Residue replacements in a nanobody against a DUF1844 domain-containing protein

The target is a DUF1844 domain-containing protein from an unclassified member of Candidatus Omnitrophota, and the binder is a nanobody; each chain is numbered sequentially from its first residue.

Target sequence: MFISSLSMQAMIAMGKLQNPVTNKTEKNMGQAKYLIDTLGILKEKTKGNLDKDEESILEDSLFNLRMAYVEEKEK

Starting nanobody: QVQLVESGGGLVQAGGSLRLSCAASGFTISRRFPYWYRQAPGKEREWVAAIFSSGGTTEYADSVKGRFTISRDNAKNTVYLQMNSLKPEDTAVYYCYVPGPKGYWGQGTQVTVSA

Predicted starting complex, target first:
Amino acid sequence: MFISSLSMQAMIAMGKLQNPVTNKTEKNMGQAKYLIDTLGILKEKTKGNLDKDEESILEDSLFNLRMAYVEEKEK
Amino acid sequence: QVQLVESGGGLVQAGGSLRLSCAASGFTISRRFPYWYRQAPGKEREWVAAIFSSGGTTEYADSVKGRFTISRDNAKNTVYLQMNSLKPEDTAVYYCYVPGPKGYWGQGTQVTVSA
């Protein structure tokens, strides 16, 4: 829930999903980077303290969001 | 080679149902965030549905909530979009998408909903 909410917010910030209020895509790449970096810090601070499912969700989220960030940044 | 191939589109009457498939090859879909987008004639491509975690957290655009369901079958390396209670406004080319260096998009499958 928390990780998926941040992932969705990051995707909206990258312009990949429409903003649900305006129904338009808008970009704030600084906020996207902030959200992705926050998840990265969470991974480091929780290292060794997550069960296997929690660790996989966090790793998958960072991988997918970083790929989307690179894709959008290089447009 | 990474490839996404959509199928299952077609012509259907309003109120009907279709199930779209997106077969992935060259990578494993199970830990990716797959998306469905659509593009109606003369309009920008818009996001429709996504899966955000390996546990299956799903999100939908407001215009399709309660009518569309995104899912995946990891054994078949395939993503699905079940579309129920279809409306003429749902007429579009539907694309599956996965983030990548240039973005991985399928070729699209046409869905036409007649009144």
């Amino acid at each position: 829930m928390f990780i998926s909410s941040l992932s969705m917010q990051a995707m909206i910030a990258m312009g990949k999903l429409q903003n649900p209020v305006t129904n338009k895509t808008e970009k704030n790449m600084g906020q996207a980077k902030y959200l992705i970096d926050t998840l990265g810090i969470l991974k480091e601070k929780t290292k060794g303290n997550l069960d296997k499912d929690e660790e996989s969700i966090l790793e998958d989220s960072l991988f997918n969001l970083r790929m989307a960030y690179v894709e959008e940044k290089e447009k | 080679q990474v490839q996404l191939v959509e199928s299952g589109g077609g012509l259907v009457q309003a109120g009907g149902s279709l199930r779209l498939s997106c077969a992935a090859s060259g990578f494993t879909i199970s830990r990716r965030f797959p998306y469905w987008y659509r593009q109606a004639p003369g309009k920008e491509r818009e996001w429709v549905a996504a899966i955000f975690s390996s546990g299956g957290t799903t999100e939908y655009a407001d215009s399709v909530k309660g009518r569309f369901t995104i899912s995946r079958d990891n054994a078949k390396n395939t993503v699905y979009l079940q579309m129920n209670s279809l409306k003429p406004e749902d007429t579009a080319v539907y694309y599956c998408y996965v983030p990548g260096p240039k973005g991985y998009w399928g070729q699209g499958t046409q869905v036409t909903v007649s009144a």

Nothing here was measured in the laboratory: the structures, and every effect on binding, are a model's predictions.

Trial 1 replaced one residue of the starting design, the first incumbent: F33W. F33 sits in CDR1, the first of the nanobody's three binding loops. Its ring lay against the target's D60, S61 and N64, and its backbone hydrogen-bonded to N64. The variant ranked lower than the incumbent, so F33 stayed. W33 kept the backbone bond and reached S7, M11 and L65 as well as S61 and N64. Elsewhere, however, W47 lost a backbone hydrogen bond to Q18, T57 lost its contact with S4, and P99 lost its contact with M67. The larger ring may have gained its own contacts at its neighbours' expense.

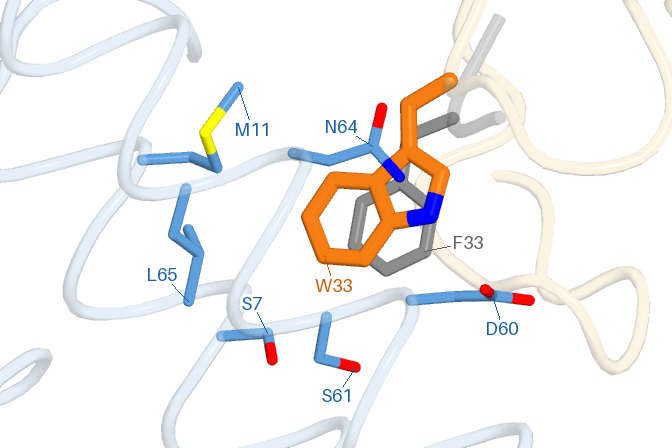
Close-up of F33W, with the old side chain gray, the new one orange and the target's S7, M11, D60, S61, N64 and L65 blue. In every panel, a dashed line is a polar contact in that particular model; the text counts only contacts that most of the models share.

Trial 2 combined Y35A + F52M + P101H. Y35, in CDR1, touched the target's M11 and L17; F52, in CDR2, lay on S7 and M8; and P101, in CDR3, rested on M67. Together the replacements ranked far lower, and the incumbent was kept. The model could not place this variant reliably, so there are no new contacts to read. Alanine is probably too small to fill the space tyrosine had occupied beside M11 and L17, but the trial cannot divide the blame among the three.

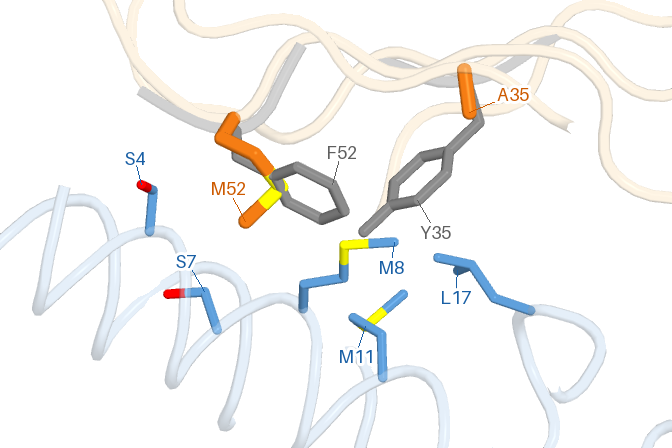
Close-up of Y35A and F52M, with the variant laid onto the earlier design's pose and the target's S4, S7, M8, M11 and L17 shown.

Trial 3 paired F33L + G103A. F33 still had the contacts described in trial 1, while G103, in CDR3, only grazed the target's E71. The pair ranked lower and was not carried forward. L33 kept its backbone hydrogen bond to N64 but touched only that residue, and A103 now rested against E71. P99 also lost M67. Leucine, smaller than phenylalanine and without an aromatic ring, probably covered too little of the surface, though G103A was never tested apart from it.

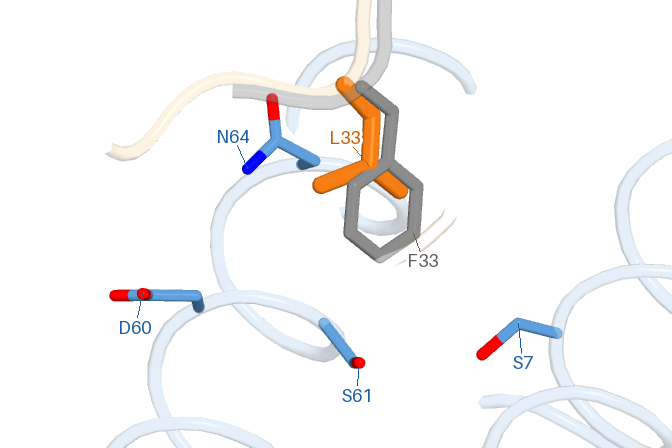
Close-up of F33L, with the target's S7, D60, S61 and N64 shown.

Trial 4 changed two neighbours in CDR1: R31N + R32W. R31 formed a salt bridge with the target's D60, hydrogen-bonded to S56, and made a backbone hydrogen bond to N64; R32 lay against F63. This variant is expected to hurt binding badly, and the incumbent stood. No dependable placement was predicted. Asparagine carries no charge, so it could not replace the salt bridge to D60, which is a likely part of the loss; the share due to R32W is unknown.

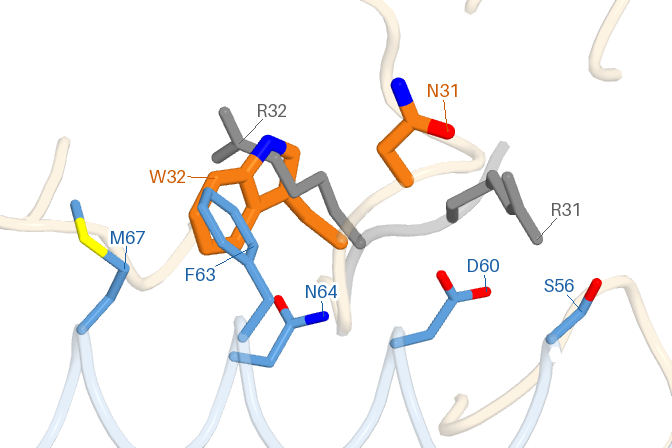
Close-up of R31N and R32W, with the variant laid onto the earlier design's pose and the target's S56, D60, F63, N64 and M67 shown.

Trial 5 joined Y35W + G100Y + K102D. Y35 touched the target's M11 and L17. In CDR3, G100 skimmed M67 and E71, and K102 came only lightly near E71. The combination ranked far lower and was dropped, again without a trustworthy pose. One plausible contributor is K102D, which put a negative charge near the negative E71, but the three effects cannot be separated.

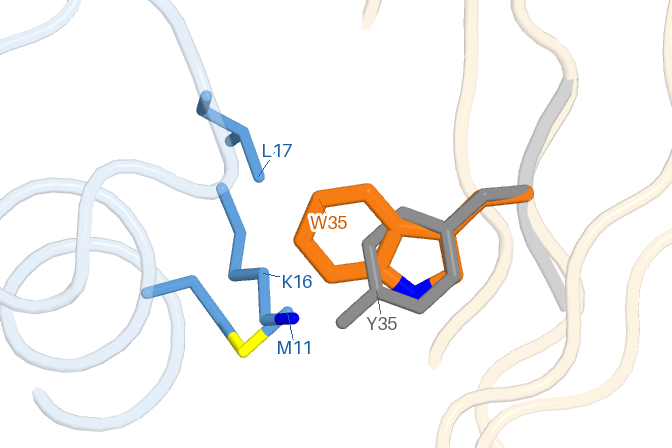
Close-up of Y35W, with the variant laid onto the earlier design's pose and the target's M11, K16 and L17 shown.

Trial 6 brought F33W back in company: F33W + Y35M + P99V. F33 lay on the target's D60, S61 and N64, Y35 on M11 and L17, and P99, in CDR3, on M67 and A68. This variant ranked higher, so all three replacements were carried forward in a new incumbent. W33 reached S7, M11, S61, N64 and L65 and kept its backbone bond to N64. M35 held M11, and V99 added N64 to the two contacts proline had made. Since F33W alone had ranked lower, its companions mattered; perhaps one or both made room for the larger ring.

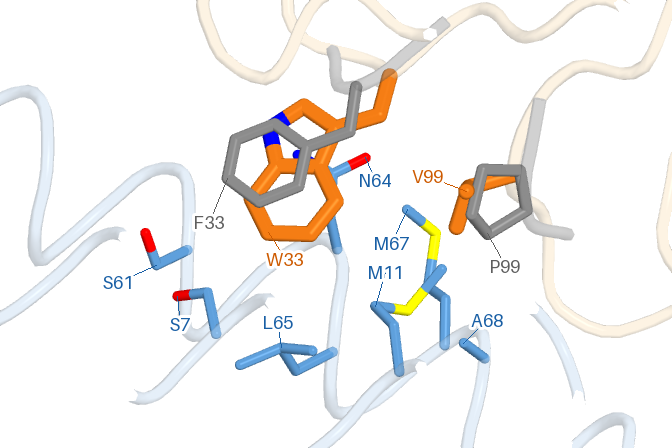
Close-up of F33W and P99V, with the target's S7, M11, S61, N64, L65, M67 and A68 shown.

Trial 7 tested T57V + K102R on the new incumbent. T57, in CDR2, made a slight contact with the target's S4, and K102 did the same with E71. The pair ranked lower and was set aside. Both new side chains made the same slight contacts as the old ones, so the predicted contacts do not account for the drop.

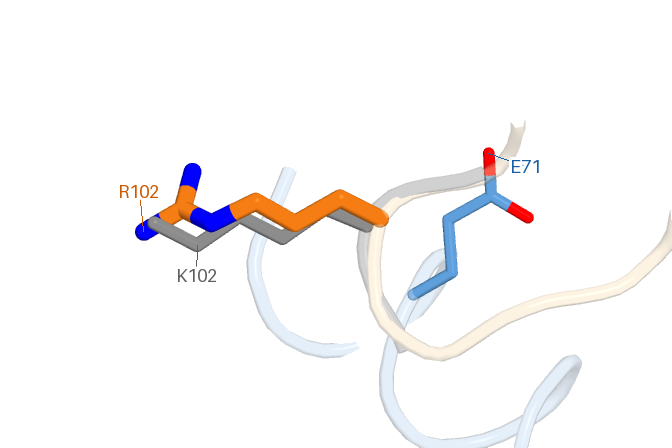
Close-up of K102R in the pair with T57V, with the target's E71 shown.

Trial 8 made K102R alone. K102 lay at the edge of the interface, just within reach of the target's E71. The replacement by itself ranked lower, and lysine stayed. R102 grazed E71 much as K102 had. Both residues are positively charged, so charge offers no explanation, and neither do the contacts.

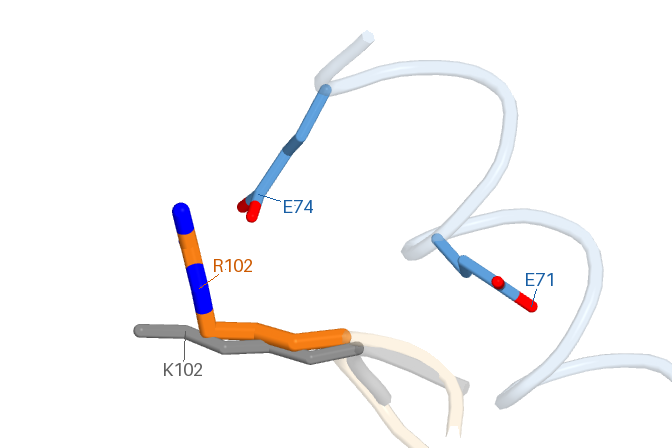
Close-up of K102R made alone, with the target's E71 and E74 shown.

Trial 9 combined T57S + K102R. As before, T57 touched the target's S4 lightly and K102 touched E71 lightly. This time the pair ranked far lower, a heavier fall than K102R had shown alone, and the incumbent held. S57 lost any steady contact with the target, and W47 lost its backbone hydrogen bond to Q18, although R31 gained contact with D60. Serine lacks threonine's methyl group, and that small loss of bulk may have mattered.

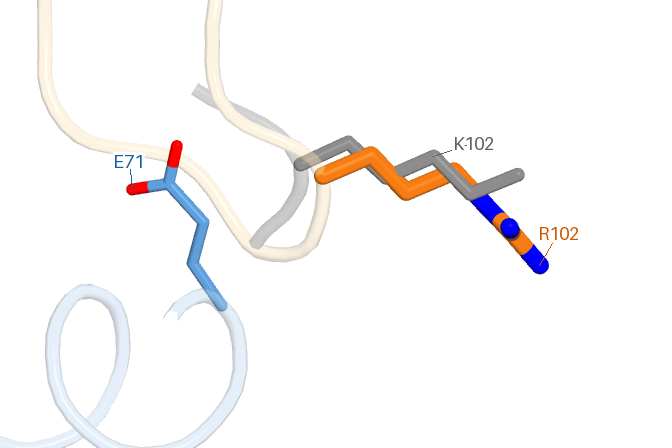
Close-up of K102R in the pair with T57S, with the target's E71 shown.

Trial 10 made G100Y alone. G100, in CDR3, passed close to the target's M67 and E71 without settling on either. The replacement ranked far lower, so glycine remained. Y100 found no steady contact of its own, while R32 lost M67, W33 lost its backbone hydrogen bond to N64, and M35 moved from M11 to L17. Tyrosine is much larger than glycine, and its bulk probably disturbed the neighbouring contacts.

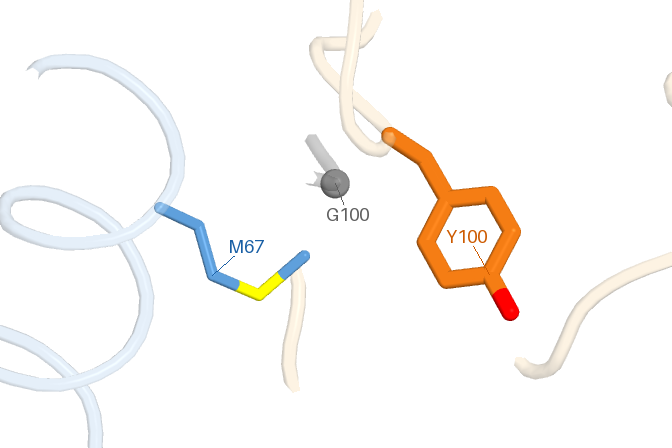
Close-up of G100Y, with the target's M67 shown.

Trial 11 joined R32Q + S54Y + G103D. R32 now lay against the target's M67; S54, in CDR2, slightly touched D60; and G103 slightly touched E71. Ranking far lower, the trio was rejected, and its pose could not be trusted. G103D placed a negative charge near E71, where repulsion is likely, but no variant separated it from the other two.

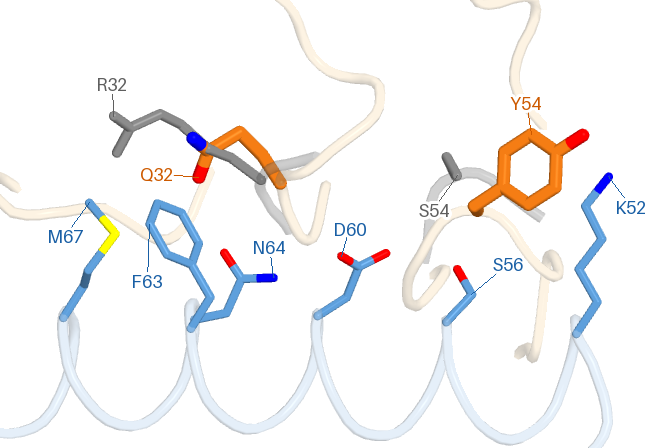
Close-up of R32Q and S54Y, with the target's K52, S56, D60, F63, N64 and M67 shown.

Trial 12 combined F52M + S54V + K102L. F52 lay on the target's M8, S54 skimmed D60, and K102 skimmed E71. The variant ranked far lower, leaving the incumbent in place. M52 touched S4 as well as M8, V54 settled on S56 and I57, and L102 still grazed E71. Against these gains, R32 lost M67, V99 lost N64, and W47 lost its backbone bond to Q18. Contacts were both won and lost, so they do not clearly explain so large a drop.

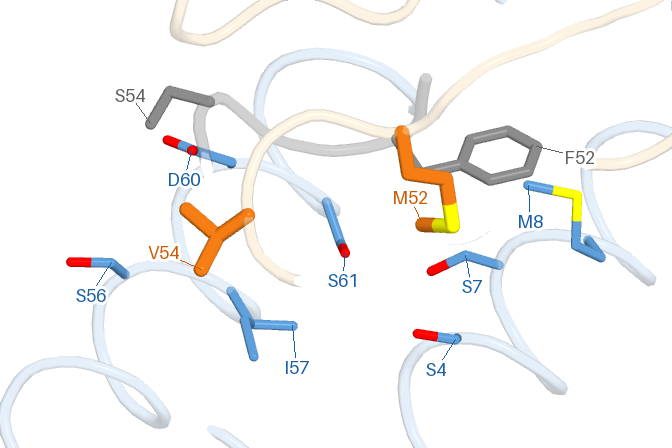
Close-up of F52M and S54V, with the target's S4, S7, M8, S56, I57, D60 and S61 shown.

Trial 13 paired M35I + E59M. M35 rested on the target's M11, and E59, in CDR2, on M8. The pair ranked lower and went no further. I35 only brushed M11, K16 and L17, whereas M59 kept M8 and added L17. Isoleucine's shorter, branched side chain may have held M11 less well than methionine, though E59M could also have contributed.

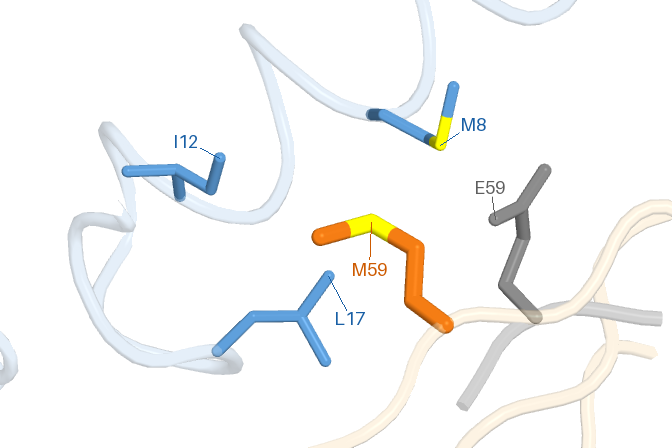
Close-up of E59M, with the target's M8, I12 and L17 shown.

Trial 14 joined S30G + K102R. S30, in CDR1, had no steady contact with the target, and K102 had its usual light touch on E71. This pair ranked higher, and both replacements were carried forward. G30 still made no steady contact, R102 grazed E71 as before, and V99 lost A68. The contacts do not explain the gain. K102R had ranked lower alone, so the improvement depended on S30G being present, but S30G was never tried by itself.

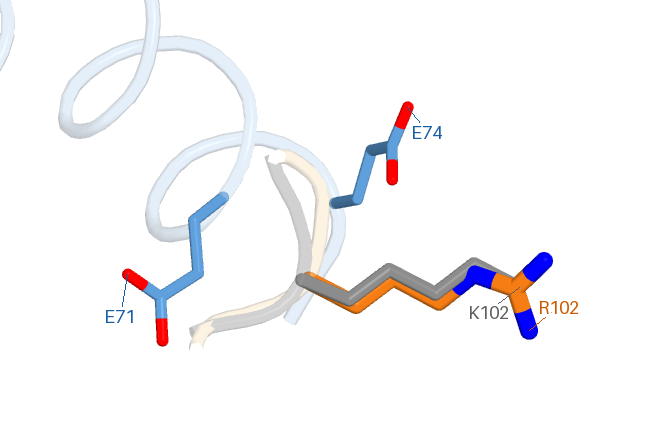
Close-up of K102R in the pair with S30G, with the target's E71 and E74 shown.

Trial 15 combined W33H + Y97D + G100R. W33 lay on the target's M11, S61, N64 and L65 and held its backbone bond to N64. Y97, in CDR3, hydrogen-bonded to K16 and E71 and lay against E71, while G100 passed near M67 and E71. The trio is expected to hurt binding severely, and it was discarded without a reliable pose. Aspartate at 97 would probably be repelled by E71, but the other two replacements may share the blame.

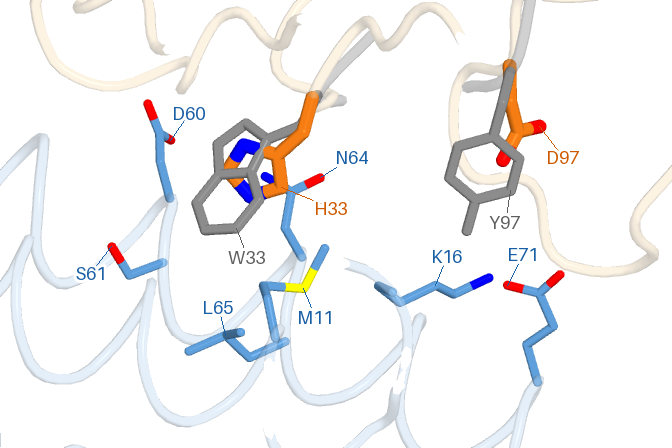
Close-up of W33H and Y97D, with the variant laid onto the earlier design's pose and the target's M11, K16, D60, S61, N64, L65 and E71 shown.

Trial 16 made G55F alone. G55, in CDR2, had no steady contact with the target. The replacement ranked higher, and F55 was carried forward. Its ring lay against I3, S4, S7, I57 and S61, while S54 gained contact with D60 and a hydrogen bond to S61. A large aromatic side chain probably covered surface that glycine, with no side chain, had left open.

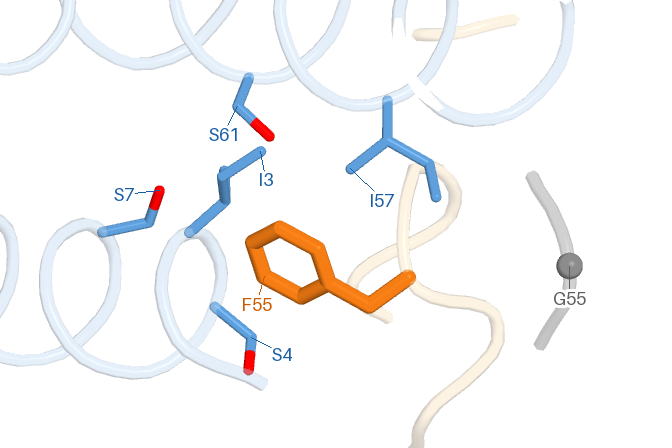
Close-up of G55F, with the old binder laid onto the new pose and the target's I3, S4, S7, I57 and S61 shown.

Trial 17 made G100I alone. G100 still skimmed the target's M67 and E71. The replacement ranked far lower, and glycine was kept. The model gave no dependable pose. As with tyrosine, added bulk at this position is the likeliest problem.

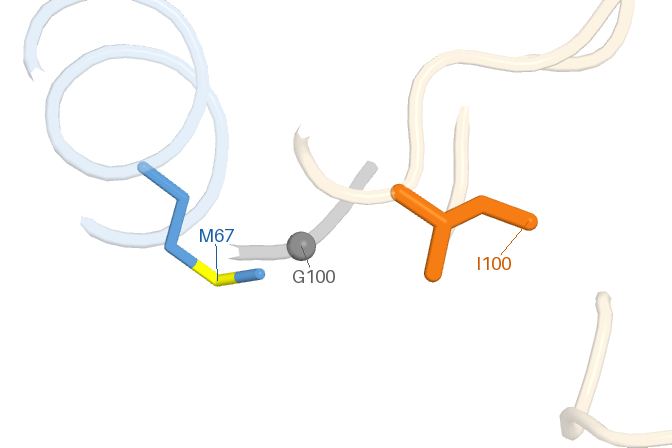
Close-up of G100I, with the target's M67 shown.

Trial 18 combined W33F + F52L + F55G. W33 lay on the target's M11, S61, N64 and L65, F52 on M8 and L17, and F55 on I3, S4, S7, I57 and S61. The variant ranked lower, so the incumbent remained. F33 kept S61, N64 and the backbone bond but lost M11 and L65; L52 kept only M8; and G55 merely brushed I57. All three side chains became smaller, and the lost coverage is a reasonable explanation for the group.

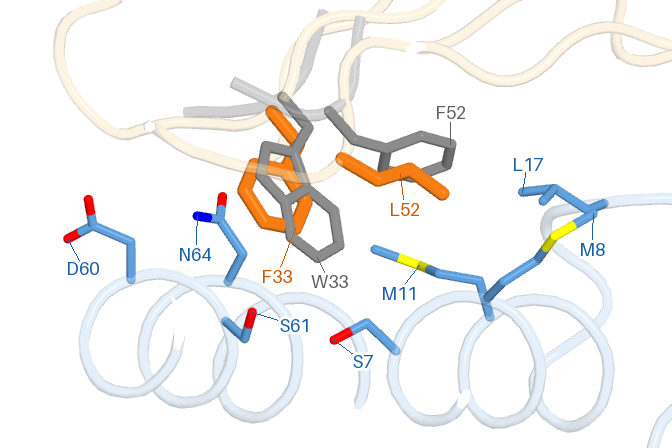
Close-up of W33F and F52L, with the target's S7, M8, M11, L17, D60, S61 and N64 shown.

The best design overall was the one from trial 16, predicted to bind far better than the start. It carries S30G, F33W, Y35M, G55F, P99V and K102R.

Final nanobody: QVQLVESGGGLVQAGGSLRLSCAASGFTIGRRWPMWYRQAPGKEREWVAAIFSSFGTTEYADSVKGRFTISRDNAKNTVYLQMNSLKPEDTAVYYCYVVGPRGYWGQGTQVTVSA

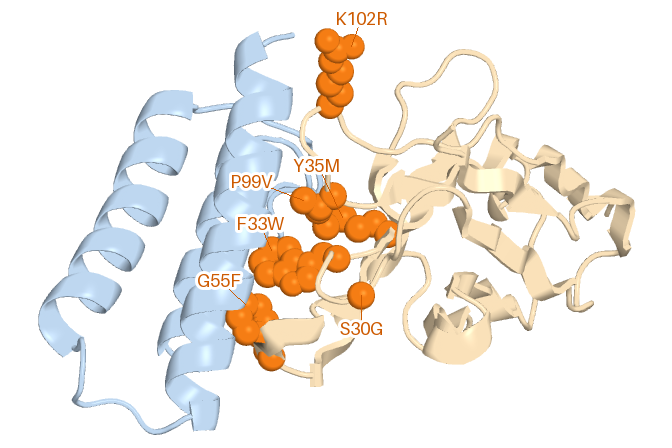
The whole final complex, with the target pale blue, the binder pale orange and the side chains that differ from the start shown as orange spheres.

For this target, the predictions favor a binder that covers a largely nonpolar helical surface and meets the charges at its edge. W33 and F55 carry much of that cover. F55 has the clearest support, having ranked higher as a single replacement; W33 helped only alongside M35 and V99. At 35, methionine was part of a gain, while alanine, tryptophan and isoleucine appeared only in variants that ranked lower. At 52, phenylalanine was never bettered by methionine or leucine, though neither was tested alone. At 31, arginine suits the target's D60. At 97, tyrosine suits K16 and E71, and negative charge near E71 looks unwise. Position 100 gives the firmest warning: keep glycine, since tyrosine and isoleucine each ranked far lower alone. Threonine at 57 seems preferable to serine. At 102, arginine is favored only together with G30, for reasons the contacts do not show.